Substitutions in a helical minibinder against MnmD

The starting design is a 65-residue minibinder that lays two helices against the tRNA (5-methylaminomethyl-2-thiouridine)(34)-methyltransferase MnmD from Bacteroidota, or possibly one domain of it. Nothing here has been made or assayed, so all structures and effects on binding are predictions.

Target sequence: MFDLLEIYTTVTGEKTLYIPEIDETYHSRNGAISESLHVFIHEGLNRIISDRISTVNIFEVGFGTGLNALITSLESDKQEIKTFFHTVEPYPVGLEYLKQLNYGTLLNSTDIFQSIHACVWEAEEKITPRFRLKKSMDQLENITLESNFYHCIFFDAFAPKKQPELWNASIFQKLYDALQIGGVLTTYSAAGQLKRDLKSVGFKLEHPPGANGKREMTVAIK

Starting binder: MDPVEFNKLRSKFFYKQYKLAYKEAESSKGNPSEYAFWLRLAQQYLRTADYFYNRYLRYKRLARR

Modelled complex:
């Protein structure tokens, strides 16, 4: 748990969070919304959407500010698909920082953003007609995930140097086992050790361009 | 982290958040939609604090075995 956070503004106007203790940001300084849309919607959710899937089951590592949940809820409505979004966050953002985030205003969705944060933990909640959310507060290391259940995983943990306990083969094996065959895991990182660990548990990898001019990101396919 | 300590710290954190959210609700009584949001959030924090407190008690009992 981090005791002090700072608000900072990205180049595209998102107010988001910085952790001075570990010199890490919750989102890209070059645009939080554009990063989420590219890494998790374009390279994740959109790879899965199909007429044969009535509800897309999504697991997220790192609820953080709730931005990916918000964007997914809006995409569910826009694309007329049902999504179940299960996110894990052992250290939720405190109220004093939550009230300073502006994603609801920027995306004309303040009521949805508020509902995402106000809904109870540890239970499935209907946020919009097409978007259901479950927030889990246990540490990812200790939770049990249903095997072969998720179509898509948003792996949005802090950088490997900052959260090494999440970027290892044991965790990736848990995530691989939780994915359906053909399911995908997406992440902003293109680190070499990440690629080796993902391959070691059985993923096939793709390396599309990253968000906001970043050269590369990782897509891992079961 | 030790499950006893993890659940104890989570309970304390959410109880603090409950108190802060309740103060926000009281400050926003002149705005019904803000009042409703802060009150809903305060109630969620209190429920969450109680959830982790009960888990803390359960893990504490198991550790005594």
């Amino acid at each position: 748990m981090f005791d002090l956070l700072e608000i900072y503004t990205t180049v595209t106007g998102e107010k988001t969070l910085y952790i001075p203790e570990i010199d890490e940001t919750y989102h890209s300084r070059n645009g939080a919304i554009s990063e989420s849309l590219h890494v998790f919607i374009h390279e994740g959710l959109n790879r899965i959407i199909s007429d044969r899937i009535s509800t897309v089951n999504i697991f997220e590592v790192g609820f953080g500010t709730g931005l990916n949940a918000l964007i997914t809820s809006l995409e569910s409505d826009k694309q007329e698909i049902k999504t179940f979004f299960h996110t894990v966050e052992p250290y939720p953002v405190g109220l004093e920082y939550l009230k300073q985030l502006n994603y609801g205003t920027l995306l004309n969705s303040t009521d949805i953003f508020q509902s995402i944060h106000a809904c109870v933990w540890e239970a499935e909640e209907k946020i919009t007609p097409r978007f259901r959310l479950k927030k889990s507060m246990d540490q990812l290391e200790n939770i049990t995930l249903e095997s072969n259940f998720y179509h898509c995983i948003f792996f949005d943990a802090f950088a490997p140097k900052k959260q090494p306990e999440l970027w290892n083969a044991s965790i990736f094996q848990k995530l691989y086992d939780a994915l359906q065959i053909g399911g995908v895991l997406t992440t902003y990182s293109a680190a070499g050790q990440l690629k080796r660990d993902l391959k070691s548990v059985g993923f096939k990898l793709e390396h599309p361009p990253g968000a906001n001019g970043k050269r590369e990101m990782t897509v891992a396919i079961k | 982290m030790d499950p006893v300590e993890f659940n104890k710290l989570r309970s304390k954190f959410f109880y603090k958040q409950y108190k802060l959210a309740y103060k926000e609700a009281e400050s926003s009584k002149g705005n019904p939609s803000e009042y409703a949001f802060w009150l809903r959030l305060a109630q969620q924090y209190l429920r969450t604090a109680d959830y982790f407190y009960n888990r803390y008690l359960r893990y504490k009992r198991l550790a005594r075995r």

Helix 1 follows the target's P90–K99 stretch, with binder F6, R10, F14 and Q17 along it, F13 against target M1, and E24 in a salt bridge with target K99. Helix 2 covers target Q114–E122, with binder F37, R40, L41 and Q44 gathered around target A118. Binder W38 touches target L95 and K99, while F52 and R55 reach target M137 and D138. Each variant is compared with the parent sequence, the best design up to that point, and all substitutions are in the binder.

1. Q44M, in helix 2, is predicted to improve binding. The glutamine hydrogen-bonds to the backbone of target H117 and C119 and lies against A118, C119 and V120. Methionine gives up those bonds, keeps target A118 and V120, and reaches W121. A flexible nonpolar chain probably suits this hydrophobic patch better than an amide that must shed water to enter it. M44 joins the parent sequence.

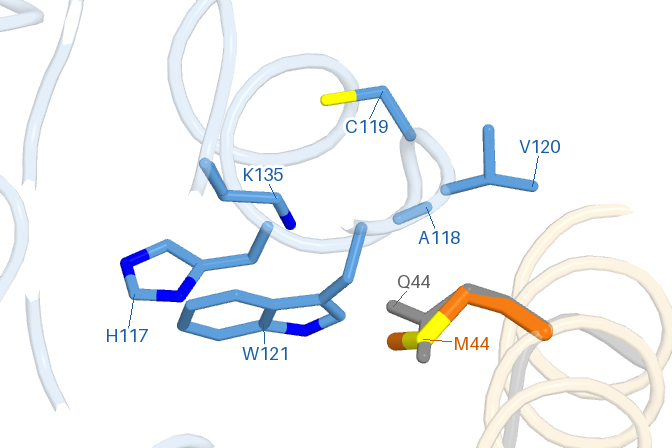
Q44M beside target H117–W121 and K135, with the old side chain gray, the new one orange and target residues blue. Here and below, any dashes link polar atoms that lie close in one sampled model; the description keeps to bonds found in a majority of the models.

2. R10Y with M44I is predicted to impair binding severely. In helix 1, tyrosine keeps the arginine's hydrogen bond to the backbone of target P90 and adds one to M1, but trades packing on Y91 for M1 and P92. Isoleucine at 44 touches target C119 in place of W121, and binder R40 and R47 lose target A118 and V120. The shorter, branched chain may fit the patch poorly, though either substitution could be responsible. Both are dropped.

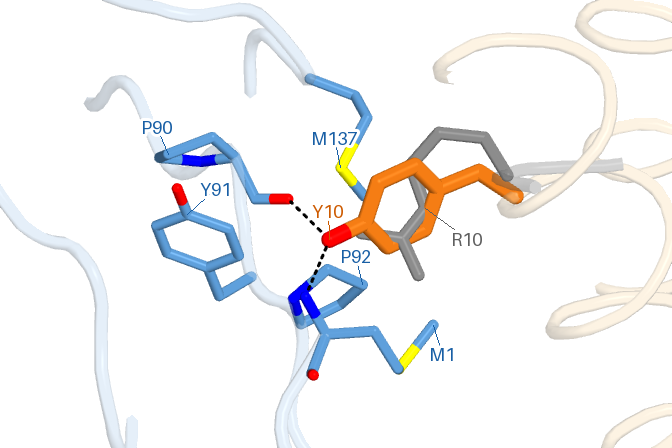
R10Y shown with target M1, P90, Y91, P92 and M137.

3. L20V, in helix 1, is predicted to impair binding. Leucine only grazes target L95 and E96, whereas valine settles against L95. Across the interface, however, binder M44 loses target A118 and Y51 loses target E122. A small shift in how the helices sit may outweigh the local gain, and valine is also a poorer helix former. L20 stays.

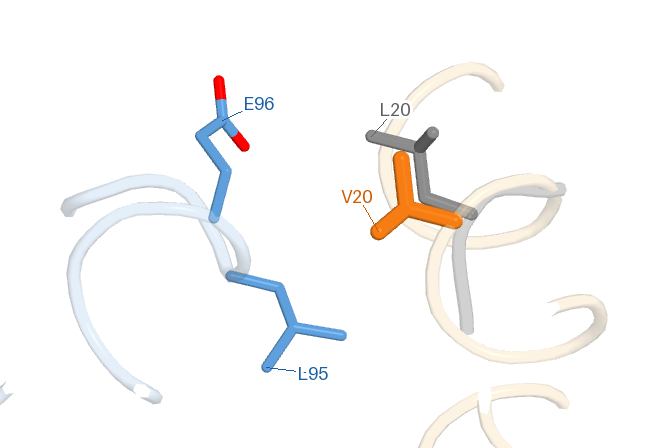
L20V next to target L95 and E96.

4. For L20M with L41Y, the prediction is impaired binding. Methionine rests on target E96, which the leucine hardly reaches. In helix 2, tyrosine retains L41's contact with target A118 and extends to L95 and H117. The added contacts do not explain the result. A large ring with a polar hydroxyl could be awkward here, but its effect cannot be separated from that of L20M. The parent sequence is unchanged.

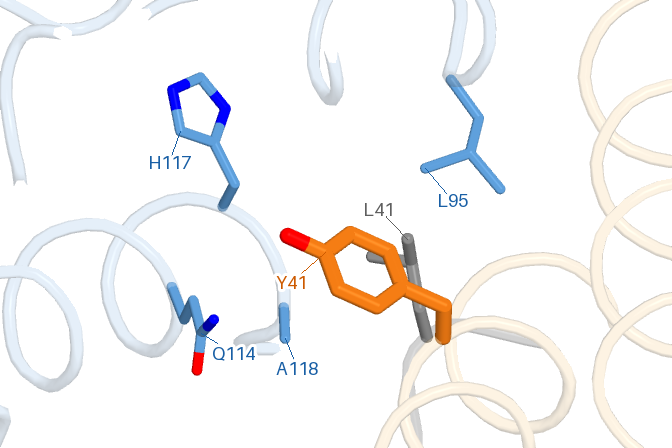
L41Y among target L95, Q114, H117 and A118.

5. Y45F, which removes a hydroxyl from helix 2, is predicted to impair binding. The tyrosine skims target L95 and L98, and phenylalanine packs more closely on L95. Farther away, binder F6 loses target P90 and Q139, and Y51 loses target E122. Drawing the ring toward target L95 may tilt the binder at the expense of these distant contacts. Y45 is retained.

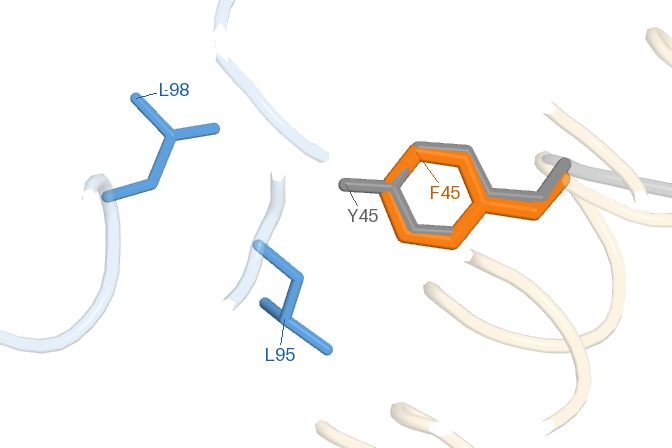
Y45F near target L95 and L98.

6. Together, F13W and W38Y are predicted to improve binding. In the parent sequence, F13 of helix 1 touches target M1 and G94, while tryptophan lies on V93 and G94. Glycine has no side chain, so a broad ring can plausibly lie close to the backbone there. In helix 2, the smaller tyrosine keeps W38's contacts with target L95 and K99. Binder L41 also gains target L98, and E24 packs against target K99. The benefit belongs to the pair, and both carry forward.

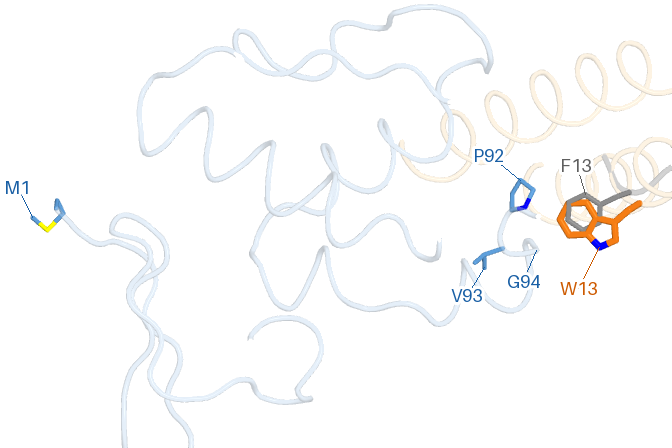
F13W alongside target M1, P92, V93 and G94.

7. E24Y, in helix 1, leaves predicted binding about the same. Tyrosine forfeits the glutamate's salt bridge to target K99 and instead packs on K99 and L95. Binder L20 and Y45 move onto target L95, while Y38 loses it and L41 loses target L98. The new nonpolar contacts may roughly repay the lost ones and the charge pair. The parent sequence keeps E24.

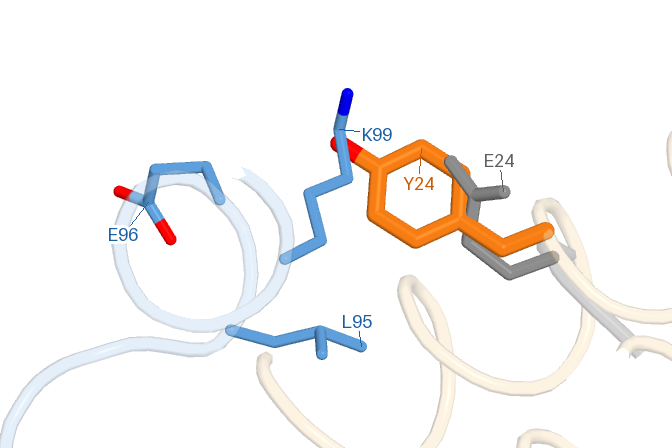
E24Y with target L95, E96 and K99.

8. F6M, near the start of helix 1, has little predicted effect on binding. Phenylalanine rests on target Y91, whereas methionine finds no stable partner. Elsewhere, binder R40 gains a hydrogen bond to target S115. The ring's contact seems dispensable in this setting, or its loss is offset. F6 remains.

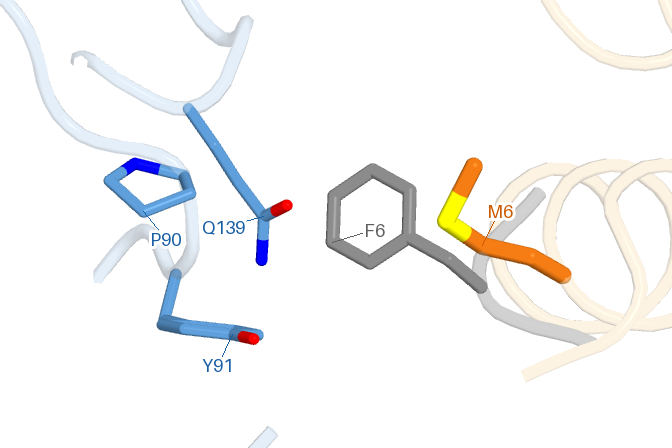
F6M beside target P90, Y91 and Q139.

9. F14N, in helix 1, is predicted to improve binding. Phenylalanine touches target P92 and M137, and asparagine keeps only M137. Binder F6 gains target D138, and E24 no longer packs against target K99. The contacts offer no clear explanation, although removing a bulky ring next to binder W13 might let the helix sit more comfortably. N14 enters the parent sequence.

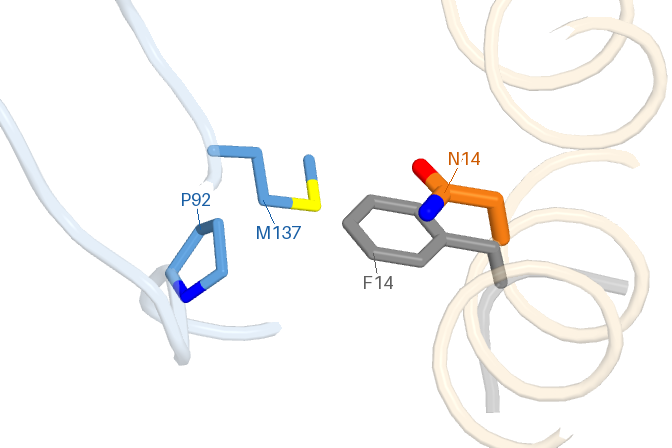
F14N against target P92 and M137.

10. With P3K and R10M, both in helix 1, predicted binding is essentially unchanged. Proline has no lasting target contact, and lysine only brushes target N142. Methionine preserves R10's packing on target Y91 and M137 and adds M1. This suggests that position 10 works mainly through a long aliphatic chain, with little need for its charge. Neither substitution is adopted.

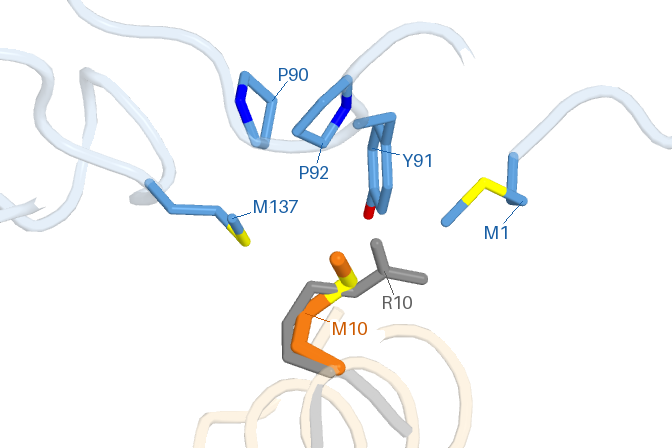
R10M surrounded by target M1, P90, Y91, P92 and M137.

11. Q17N makes no appreciable difference to predicted binding. Glutamine and asparagine both hydrogen-bond from helix 1 to the backbone of target L95, so an amide one carbon shorter apparently serves equally well. Q17 stays.

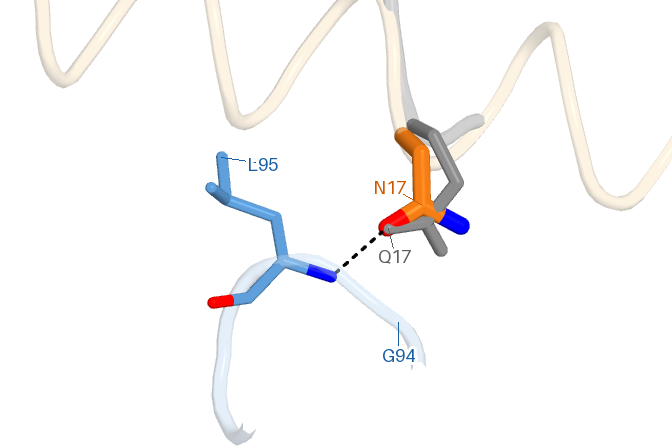
Q17N next to target G94 and L95.

12. Y45S is predicted to be roughly neutral for binding. The tyrosine lightly touches target V93, L95 and L98, and serine makes no consistent contact. Binder E24 and M44 gain target L95 and V120, respectively, while L41 and T48 lose target L98 and M137. The ring thus seems to contribute little, and the setback in variant 5 is unlikely to reflect a need for the tyrosine itself. The parent sequence stands.

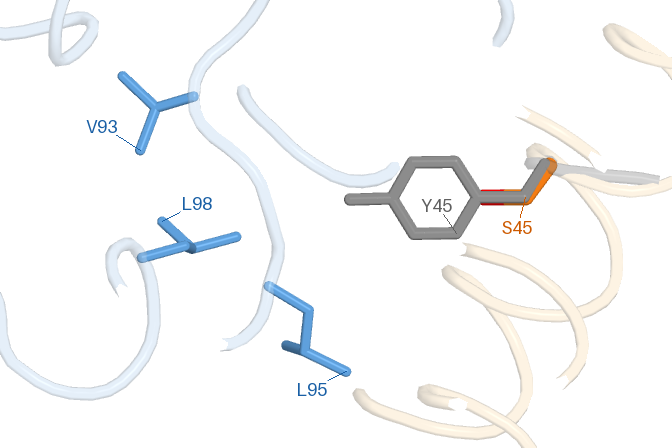
Y45S near target V93, L95 and L98.

13. R40M, in helix 2, neither improves nor impairs predicted binding to any clear degree. Arginine hydrogen-bonds to target S115 and packs on A118, and methionine keeps just the packing. The hydrogen bond appears to add little, perhaps because water competes for it. R40 is kept.

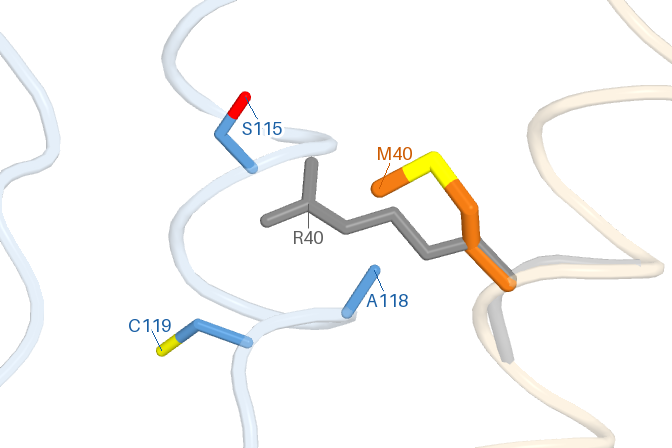
R40M with target S115, A118 and C119.

14. F6H combined with F37N is predicted to impair binding greatly. F6 now touches target P90, Y91, D138 and Q139, and histidine holds none of them. In helix 2, asparagine keeps F37's contact with target Q114 but loses A118. Binder N14 and L41 also lose target M137 and L98. Since F6M was tolerated, suspicion falls on the loss of F37's cover over target A118. However, histidine is more polar than methionine and the parent sequence has since changed, so either site may contribute. Both phenylalanines remain.

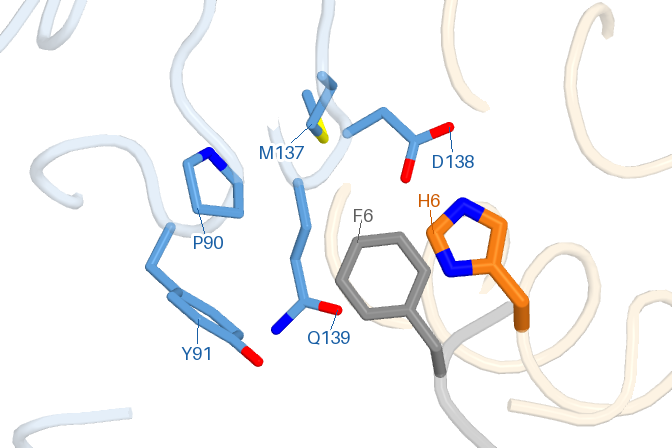
F6H among target P90, Y91, M137, D138 and Q139.

15. R40F and T48L, both in helix 2, are jointly predicted to impair binding. Phenylalanine loses the arginine's hydrogen bond to target S115 and scarcely reaches A118. Leucine at 48 packs on target W121, whereas threonine packs on M137. Binder L41 and R47 lose target L98 and V120. R40M lost the same bond without penalty, so disturbed packing from one or both substitutions is the likelier cause. The pair is set aside.

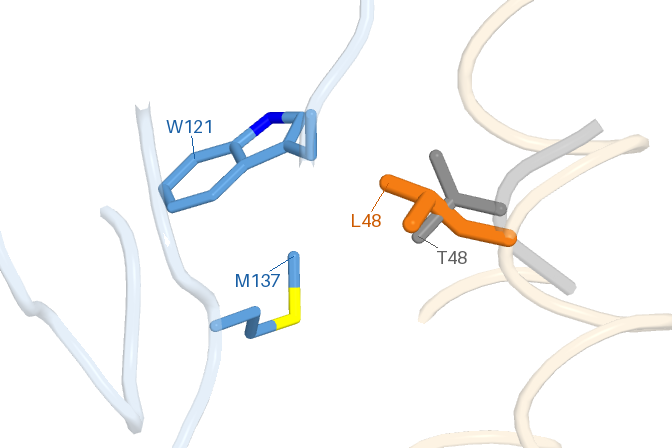
T48L shown with target W121 and M137.

16. Q17T leaves predicted binding much as it is. Threonine lacks the glutamine's hydrogen bond to the backbone of target L95 and only grazes that residue. Binder W13 loses target V93 and G94, while T48 gains target W121. Neither the hydrogen bond nor these tryptophan contacts seem indispensable, although the new contact may compensate. Q17 is retained.

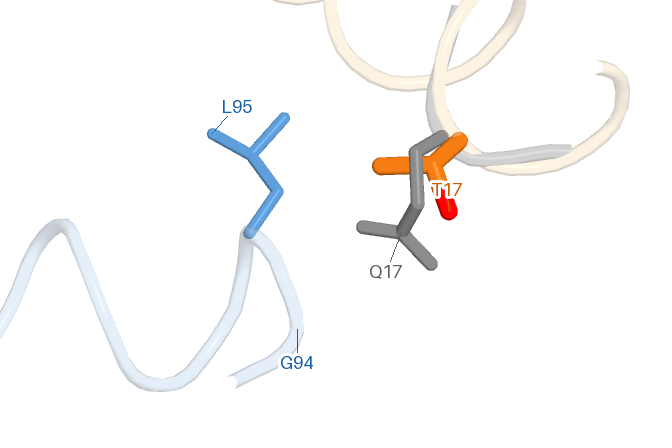
Q17T beside target G94 and L95.

The best design is variant 9, which carries F13W, F14N, W38Y and Q44M. It is predicted to bind much better than the starting design, and its interface is modelled with confidence.

Final binder: MDPVEFNKLRSKWNYKQYKLAYKEAESSKGNPSEYAFYLRLAQMYLRTADYFYNRYLRYKRLARR

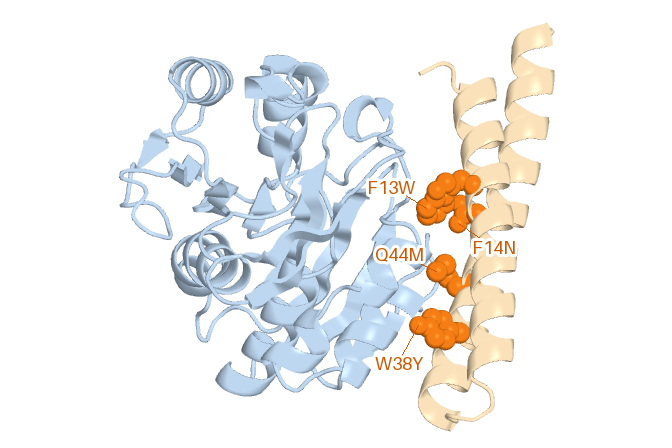
The final complex, with the target pale blue, the binder pale orange and the side chains that differ from the start as orange spheres.

Against this target, the predictions favor close nonpolar packing around target A118–W121. Binder position 44 does best, among the residues tried, with an unbranched methionine that reaches target W121, flanked by F37 and L41 on target A118. Along target P92–L95, the favored combination is tryptophan at binder 13 and tyrosine at 38, while at 14 a small asparagine is preferred to phenylalanine. Binder R10, N14, T48 and F52 surround target M137, with F6 on target P90 and Y91 and R55 paired with target D138.

Several polar contacts appear replaceable. Binder 17 accepts asparagine or threonine, 24 accepts tyrosine, and long, flexible chains, either arginine or methionine, serve at 10 and 40. The predictions argue against valine at 20 and phenylalanine at 45, where closer contact with target L95 comes with losses elsewhere. They most strongly disfavor polar residues at 6 and 37 together, and tyrosine at 10 with isoleucine at 44. The pairs L20M with L41Y and R40F with T48L are also best avoided, since extra bulk or a new contact is no guarantee of better predicted binding.